# Nanobody edits against a Clostridium DUF1659 protein

The target is a DUF1659 domain-containing protein from Clostridium, possibly a single domain of it. The site combines a strand, an adjoining loop and a helix.

Target sequence: MAANATKFQTTMQLVYTTGKGGNGKDISKTIKFSKVDLSASDDNIYVVGNALASLMSVTVTAIEKVDYSKVLNQ

Starting nanobody: QVQLVESGGGLVQAGGSLRLSCAASGAISSFIIMTWFRQAPGKEREFVAAVSNRGGRTTYLPSVKGRFTISRDNAKNTVYLQMSSLKPEDTAVYYCGGIRPLGSDLSEAETYWGQGTQVTVSS

Modelled complex:
Amino acid sequence: MAANATKFQTTMQLVYTTGKGGNGKDISKTIKFSKVDLSASDDNIYVVGNALASLMSVTVTAIEKVDYSKVLNQ
Amino acid sequence: QVQLVESGGGLVQAGGSLRLSCAASGAISSFIIMTWFRQAPGKEREFVAAVSNRGGRTTYLPSVKGRFTISRDNAKNTVYLQMSSLKPEDTAVYYCGGIRPLGSDLSEAETYWGQGTQVTVSS
């Protein structure tokens, strides 16, 4: 009952499409941005993610925040 | 490793102008995006502006659009933020940032930050 998660890393990921596959479905790719500030708000990540998508001229289907945590028995 | 150093901050009266500079210790042509963020006391860091690798595309925080202009000069390894029509609400520490791909395929990128320069807009 004493396990706790402690966040140690956050990444932001843009999921975007680059075209159609042989079956007519979109080809999806992801770019990962490491070393994001651990305290970054979801709103700030959303604003930055959309700014990046606009500058890269890609169709973004998702902006993802991925937190990495250690789970330790305390 | 590339270091980013901001300069050009200071005290200015409302309605005034400042030009911030961000000098890089290495080639900024490897950065796909250069940015400016700001942080007022007691607030989180806020996006202000970004510019693409070759400077052809820009995006801005809506409250500064039309007043601020971001640019980059890859030959001088410098990013600029021209600020005009400054308001007291623009008072903050301004941070230069950049995004550099870790490989040729853009599957992963790193973010870089400078130390910040203070801008204070008085009434």

All structures and binding effects are computed rather than measured, and may be mistaken. Numbering is sequential along each chain. Each trial edits the template, the best nanobody so far.

## The binder loops and the target strand

With S52R+A109Y, predicted binding comes out stronger than for the starting design, which has no reliable pose. In CDR2, R52 hydrogen-bonds to the backbone of target L55. In CDR3, Y109 packs against target I31, F33 and M56, while its backbone pairs with target K32 and S34. The ring plausibly covers a hydrophobic patch that alanine cannot, although neither edit is isolated. Both enter the template.

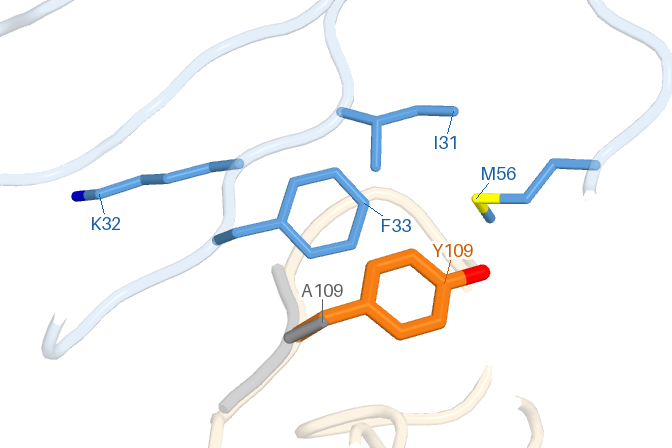
A109Y beside target I31, K32, F33 and M56, with the old side chain gray, the new one orange and target residues blue. Each close-up shows one of several predicted models, with close polar atoms joined by dashes; only those that persist from model to model count as bonds in the text.

Introduced into the template, Y109A+T111I produces a predicted loss in binding. The model no longer places the binder with confidence. The edits remove both the ring at 109 and the T111 hydroxyl, which hydrogen-bonds to the backbone of target S34 and K35, so either could be responsible. The template stands.

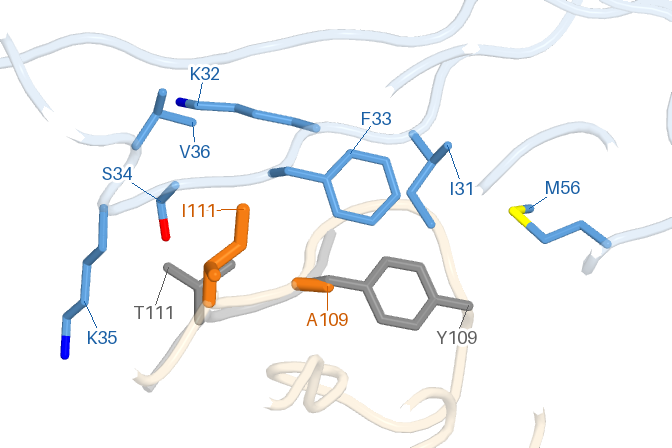
Y109A+T111I with target I31, K32, F33, S34, K35, V36 and M56.

Introducing T111W greatly increases the modelled affinity. Tryptophan gives up threonine's side-chain hydrogen bonds but packs against target F33, K35, V36 and V48, and its backbone pairs with S34. Binder W113 also gains a hydrogen bond to the target K35 backbone. Burying the large ring appears to outweigh the loss of binder E108's salt bridge to target K32 and binder T59's contact with target A51. W111 is carried forward.

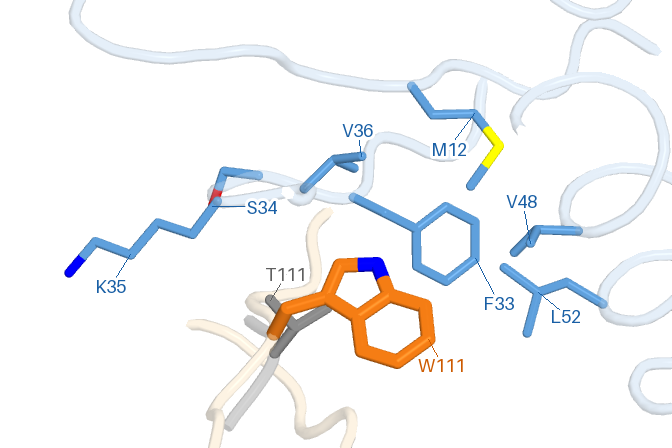
T111W among target residues including F33, K35, V36 and V48.

Y109L+W111I is expected to weaken binding sharply. L109 retains tyrosine's packing partners and most of its backbone bonding, whereas I111 only grazes target S34 and binder W113 loses its hydrogen bond. This points to position 111 as the likelier cause. The template keeps both rings.

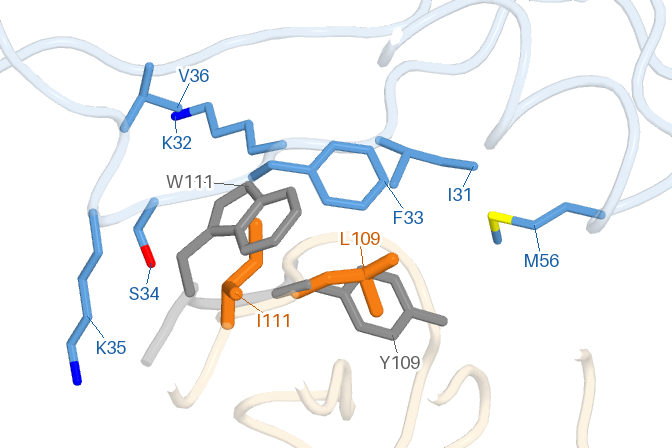
Y109L+W111I with target residues including I31, F33, S34, V36 and M56.

## Contacts across the three CDRs

With I28L, computed binding is about equal to the template's. Neither isomer makes a lasting target contact from this CDR1 position, which fits the outcome. The edit is not retained.

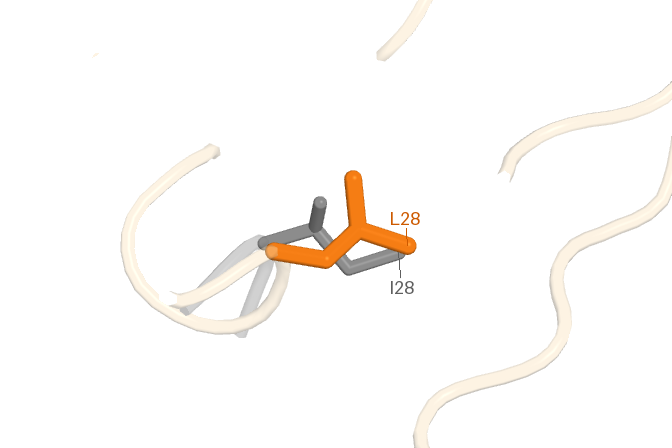
I28L, with no target residue close enough to be drawn.

E110Q+W111F produces no net change in predicted binding. Q110 still rests against target K35 but cannot form glutamate's salt bridge. F111 keeps the backbone pairing and the packing on target F33, K35 and V36, and touches L52 in place of V48. A smaller aromatic ring thus seems adequate, and the salt bridge dispensable in this combination. The template is unchanged.

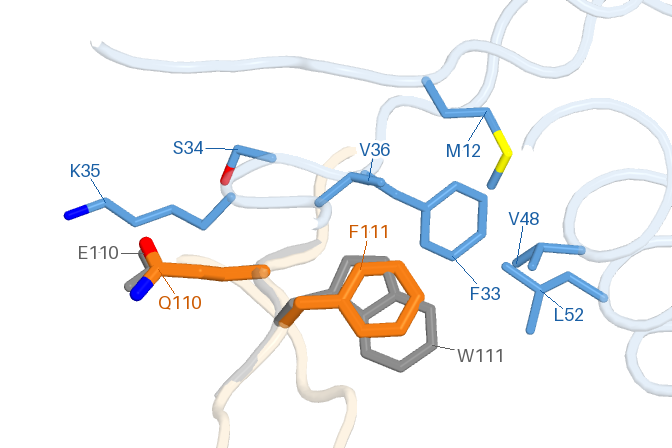
W111F+E110Q among target residues including F33, K35, V36, V48 and L52.

Introducing T58Q+Y109F leaves the modelled affinity essentially unchanged. Binder position 58 only brushes target L55 with either side chain. F109 reproduces tyrosine's packing and backbone bonds, suggesting that the hydroxyl adds little. Neither edit is kept.

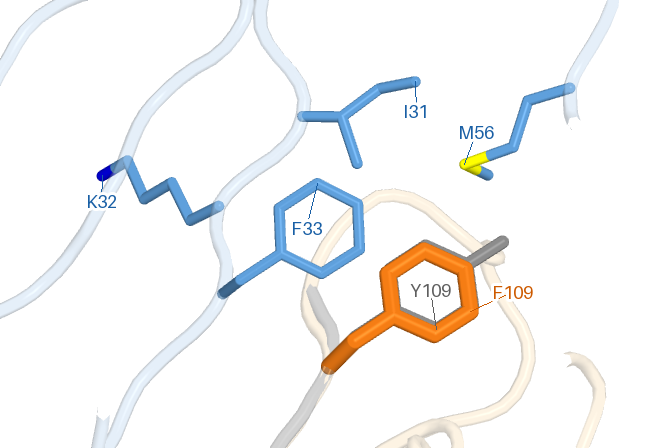
Y109F beside target I31, K32, F33 and M56.

I32M+R52S+E108D+W111T is expected to weaken binding greatly. Binder M32 largely loses isoleucine's contact with target M56, and binder S52 lacks arginine's hydrogen bond to target L55. D108 still packs on target K32. T111 recovers its hydrogen bonds to the target backbone but gives up the ring's packing. Reversing T111W probably explains much of the drop, though the other edits may contribute. All are discarded.

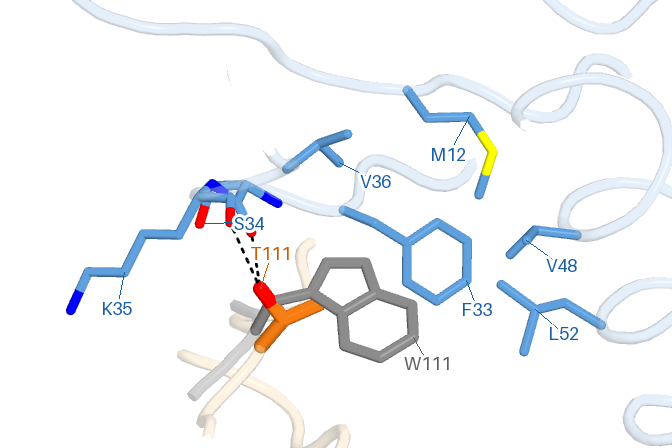
W111T among target residues including F33, S34, K35, V36 and V48.

With R57L, predicted binding roughly matches the template's. In CDR2, leucine preserves the packing on target L55 and loses arginine's hydrogen bond to target S57, which therefore seems to matter little. The template retains R57.

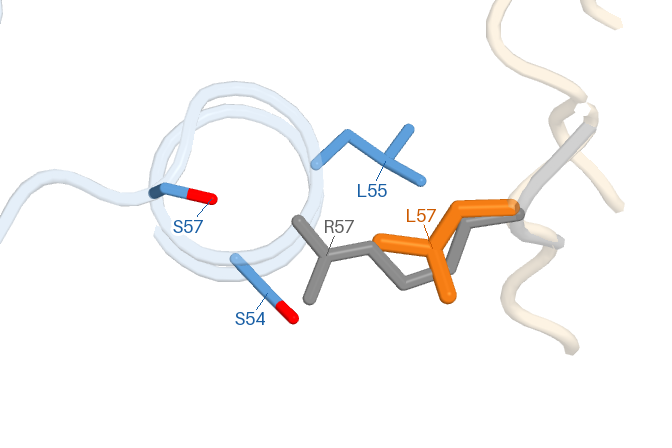
R57L beside target S54, L55 and S57.

Introduced together, I33V+E108I produce a loss in computed binding. In CDR1, the shorter V33 still meets target L52 and L55 but no longer reaches M56. I108 makes only marginal contact with target K32, against which glutamate packs. Either loss could account for the result, and both edits are dropped.

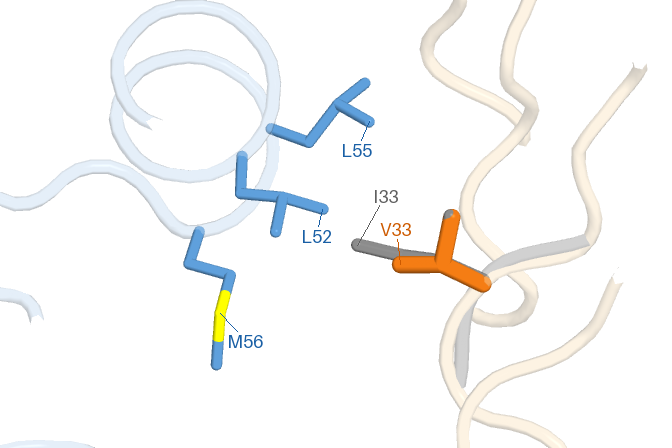
I33V beside target L52, L55 and M56.

Introducing E110R+W111L greatly decreases the predicted affinity. R110 places a positive charge next to target K35, replacing a salt bridge with likely repulsion. L111 keeps its backbone pairing and its contact with target F33, but misses K35, V36 and V48. Both changes look unfavorable, and their effects cannot be separated. The template stands.

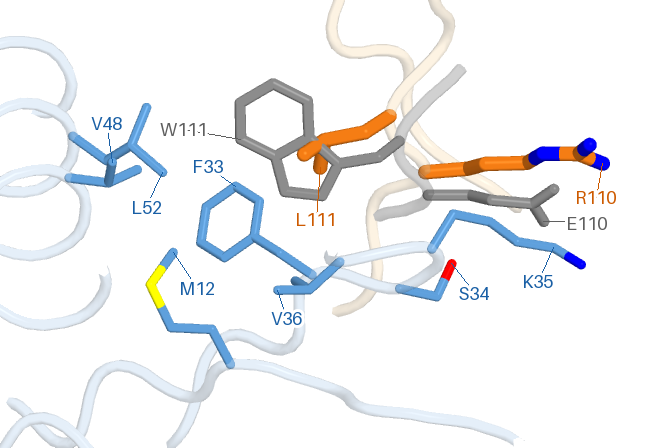
W111L+E110R among target residues including F33, K35, V36 and V48.

T59Y is expected to leave binding about the same. In CDR2, tyrosine keeps threonine's contact with target L55 and also reaches A51. Extra bulk against this part of the helix appears tolerated without benefit, and T59 stays.

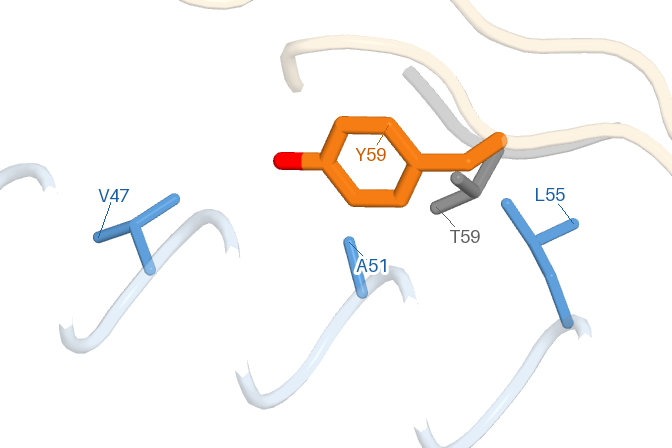
T59Y beside target V47, A51 and L55.

## CDR3 and the surface around target F33

With Y109F alone, modelled binding comes out level with the template's. Packing on target I31, F33 and M56 persists, as does the backbone bonding to K32 and S34. The isolated edit supports the inference that the hydroxyl is unnecessary. The template keeps Y109.

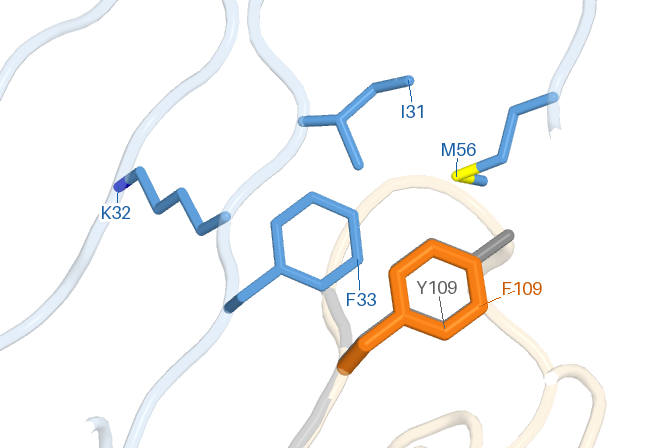
Y109F with target I31, K32, F33 and M56.

Introduced into the template, I99V+R100K+G103T+L106G produces a predicted gain in binding. V99 keeps isoleucine's contact with target F33 but loses L52. Positions 100 and 103 make no steady target contact before or after, and G106 only skims target I31. In the framework, binder F47 gains packing on target V47, while binder E44 loses hydrogen bonds to target S41 and N44. These contacts do not explain the gain; a change in loop shape is one possibility. All four edits enter the template.

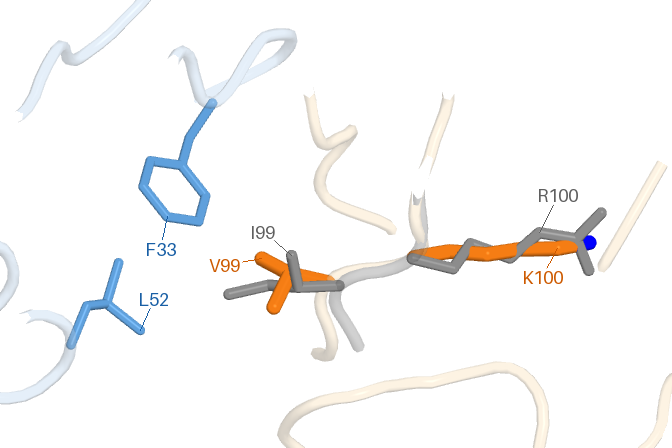
I99V+R100K with target F33 and L52.

Introducing S107Y leaves the computed affinity about unchanged. Tyrosine maintains serine's backbone hydrogen bond with target K32 and adds packing on K29. Meanwhile, binder E108 loses contact with target K32, and binder R57 loses a hydrogen bond to target S54. These changes may cancel, and S107 stays.

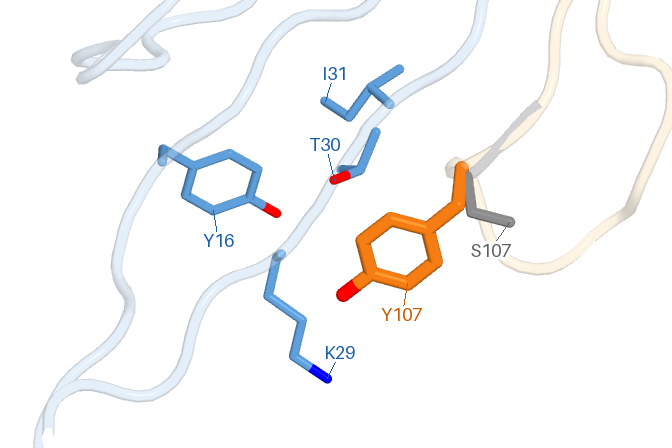
S107Y beside target Y16, K29, T30 and I31.

V99L+E110D is expected to weaken binding. L99 adds target L52 to valine's contact with F33, and D110 keeps the salt bridge to target K35, but binder Y109 loses a backbone hydrogen bond to target S34. The bulkier leucine or shorter aspartate may disturb the strand pairing, although neither is tested alone. Both are discarded.

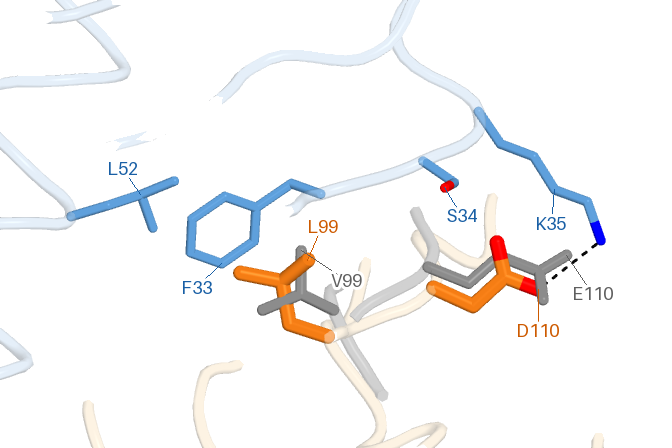
E110D+V99L with target F33, S34, K35 and L52.

## The overall interface

The best design carries S52R+I99V+R100K+G103T+L106G+A109Y+T111W. It is predicted to bind far better than the start, with moderate confidence in the interface.

Final nanobody: QVQLVESGGGLVQAGGSLRLSCAASGAISSFIIMTWFRQAPGKEREFVAAVRNRGGRTTYLPSVKGRFTISRDNAKNTVYLQMSSLKPEDTAVYYCGGVKPLTSDGSEYEWYWGQGTQVTVSS

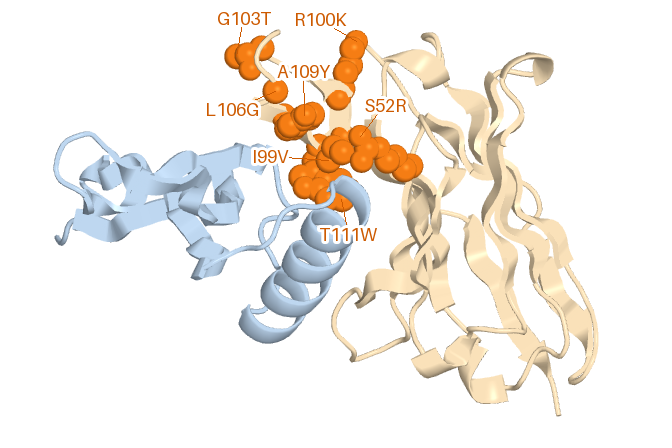
The whole complex, with the target pale blue, the binder pale orange and side chains that differ from the start as orange spheres.

The predictions favor a CDR3 whose backbone pairs with target K32 and S34 through binder positions 107, 109 and 111, with large side chains covering the neighboring hydrophobic surface. The clearest preference is an aromatic ring at 111, against target F33, K35 and V36. Tryptophan clearly outperforms threonine, phenylalanine appears comparable, and designs with isoleucine or leucine fare poorly, although they carry other edits. At 109, tyrosine and phenylalanine serve equally against target I31, F33 and M56. Glutamate suits 110, beside target K35, and glutamine appears tolerated.

Along the target helix, the favored design keeps binder I32 and I33 against target M56, and binder R52 bonded to the backbone of target L55, though none is tested alone. Binder positions 28, 57, 58, 59 and 107 tolerate the substitutions tried. The predictions argue against giving up the ring at 111 and, less firmly, against alanine at 109, a positive charge at 110 or a shorter side chain at binder position 33.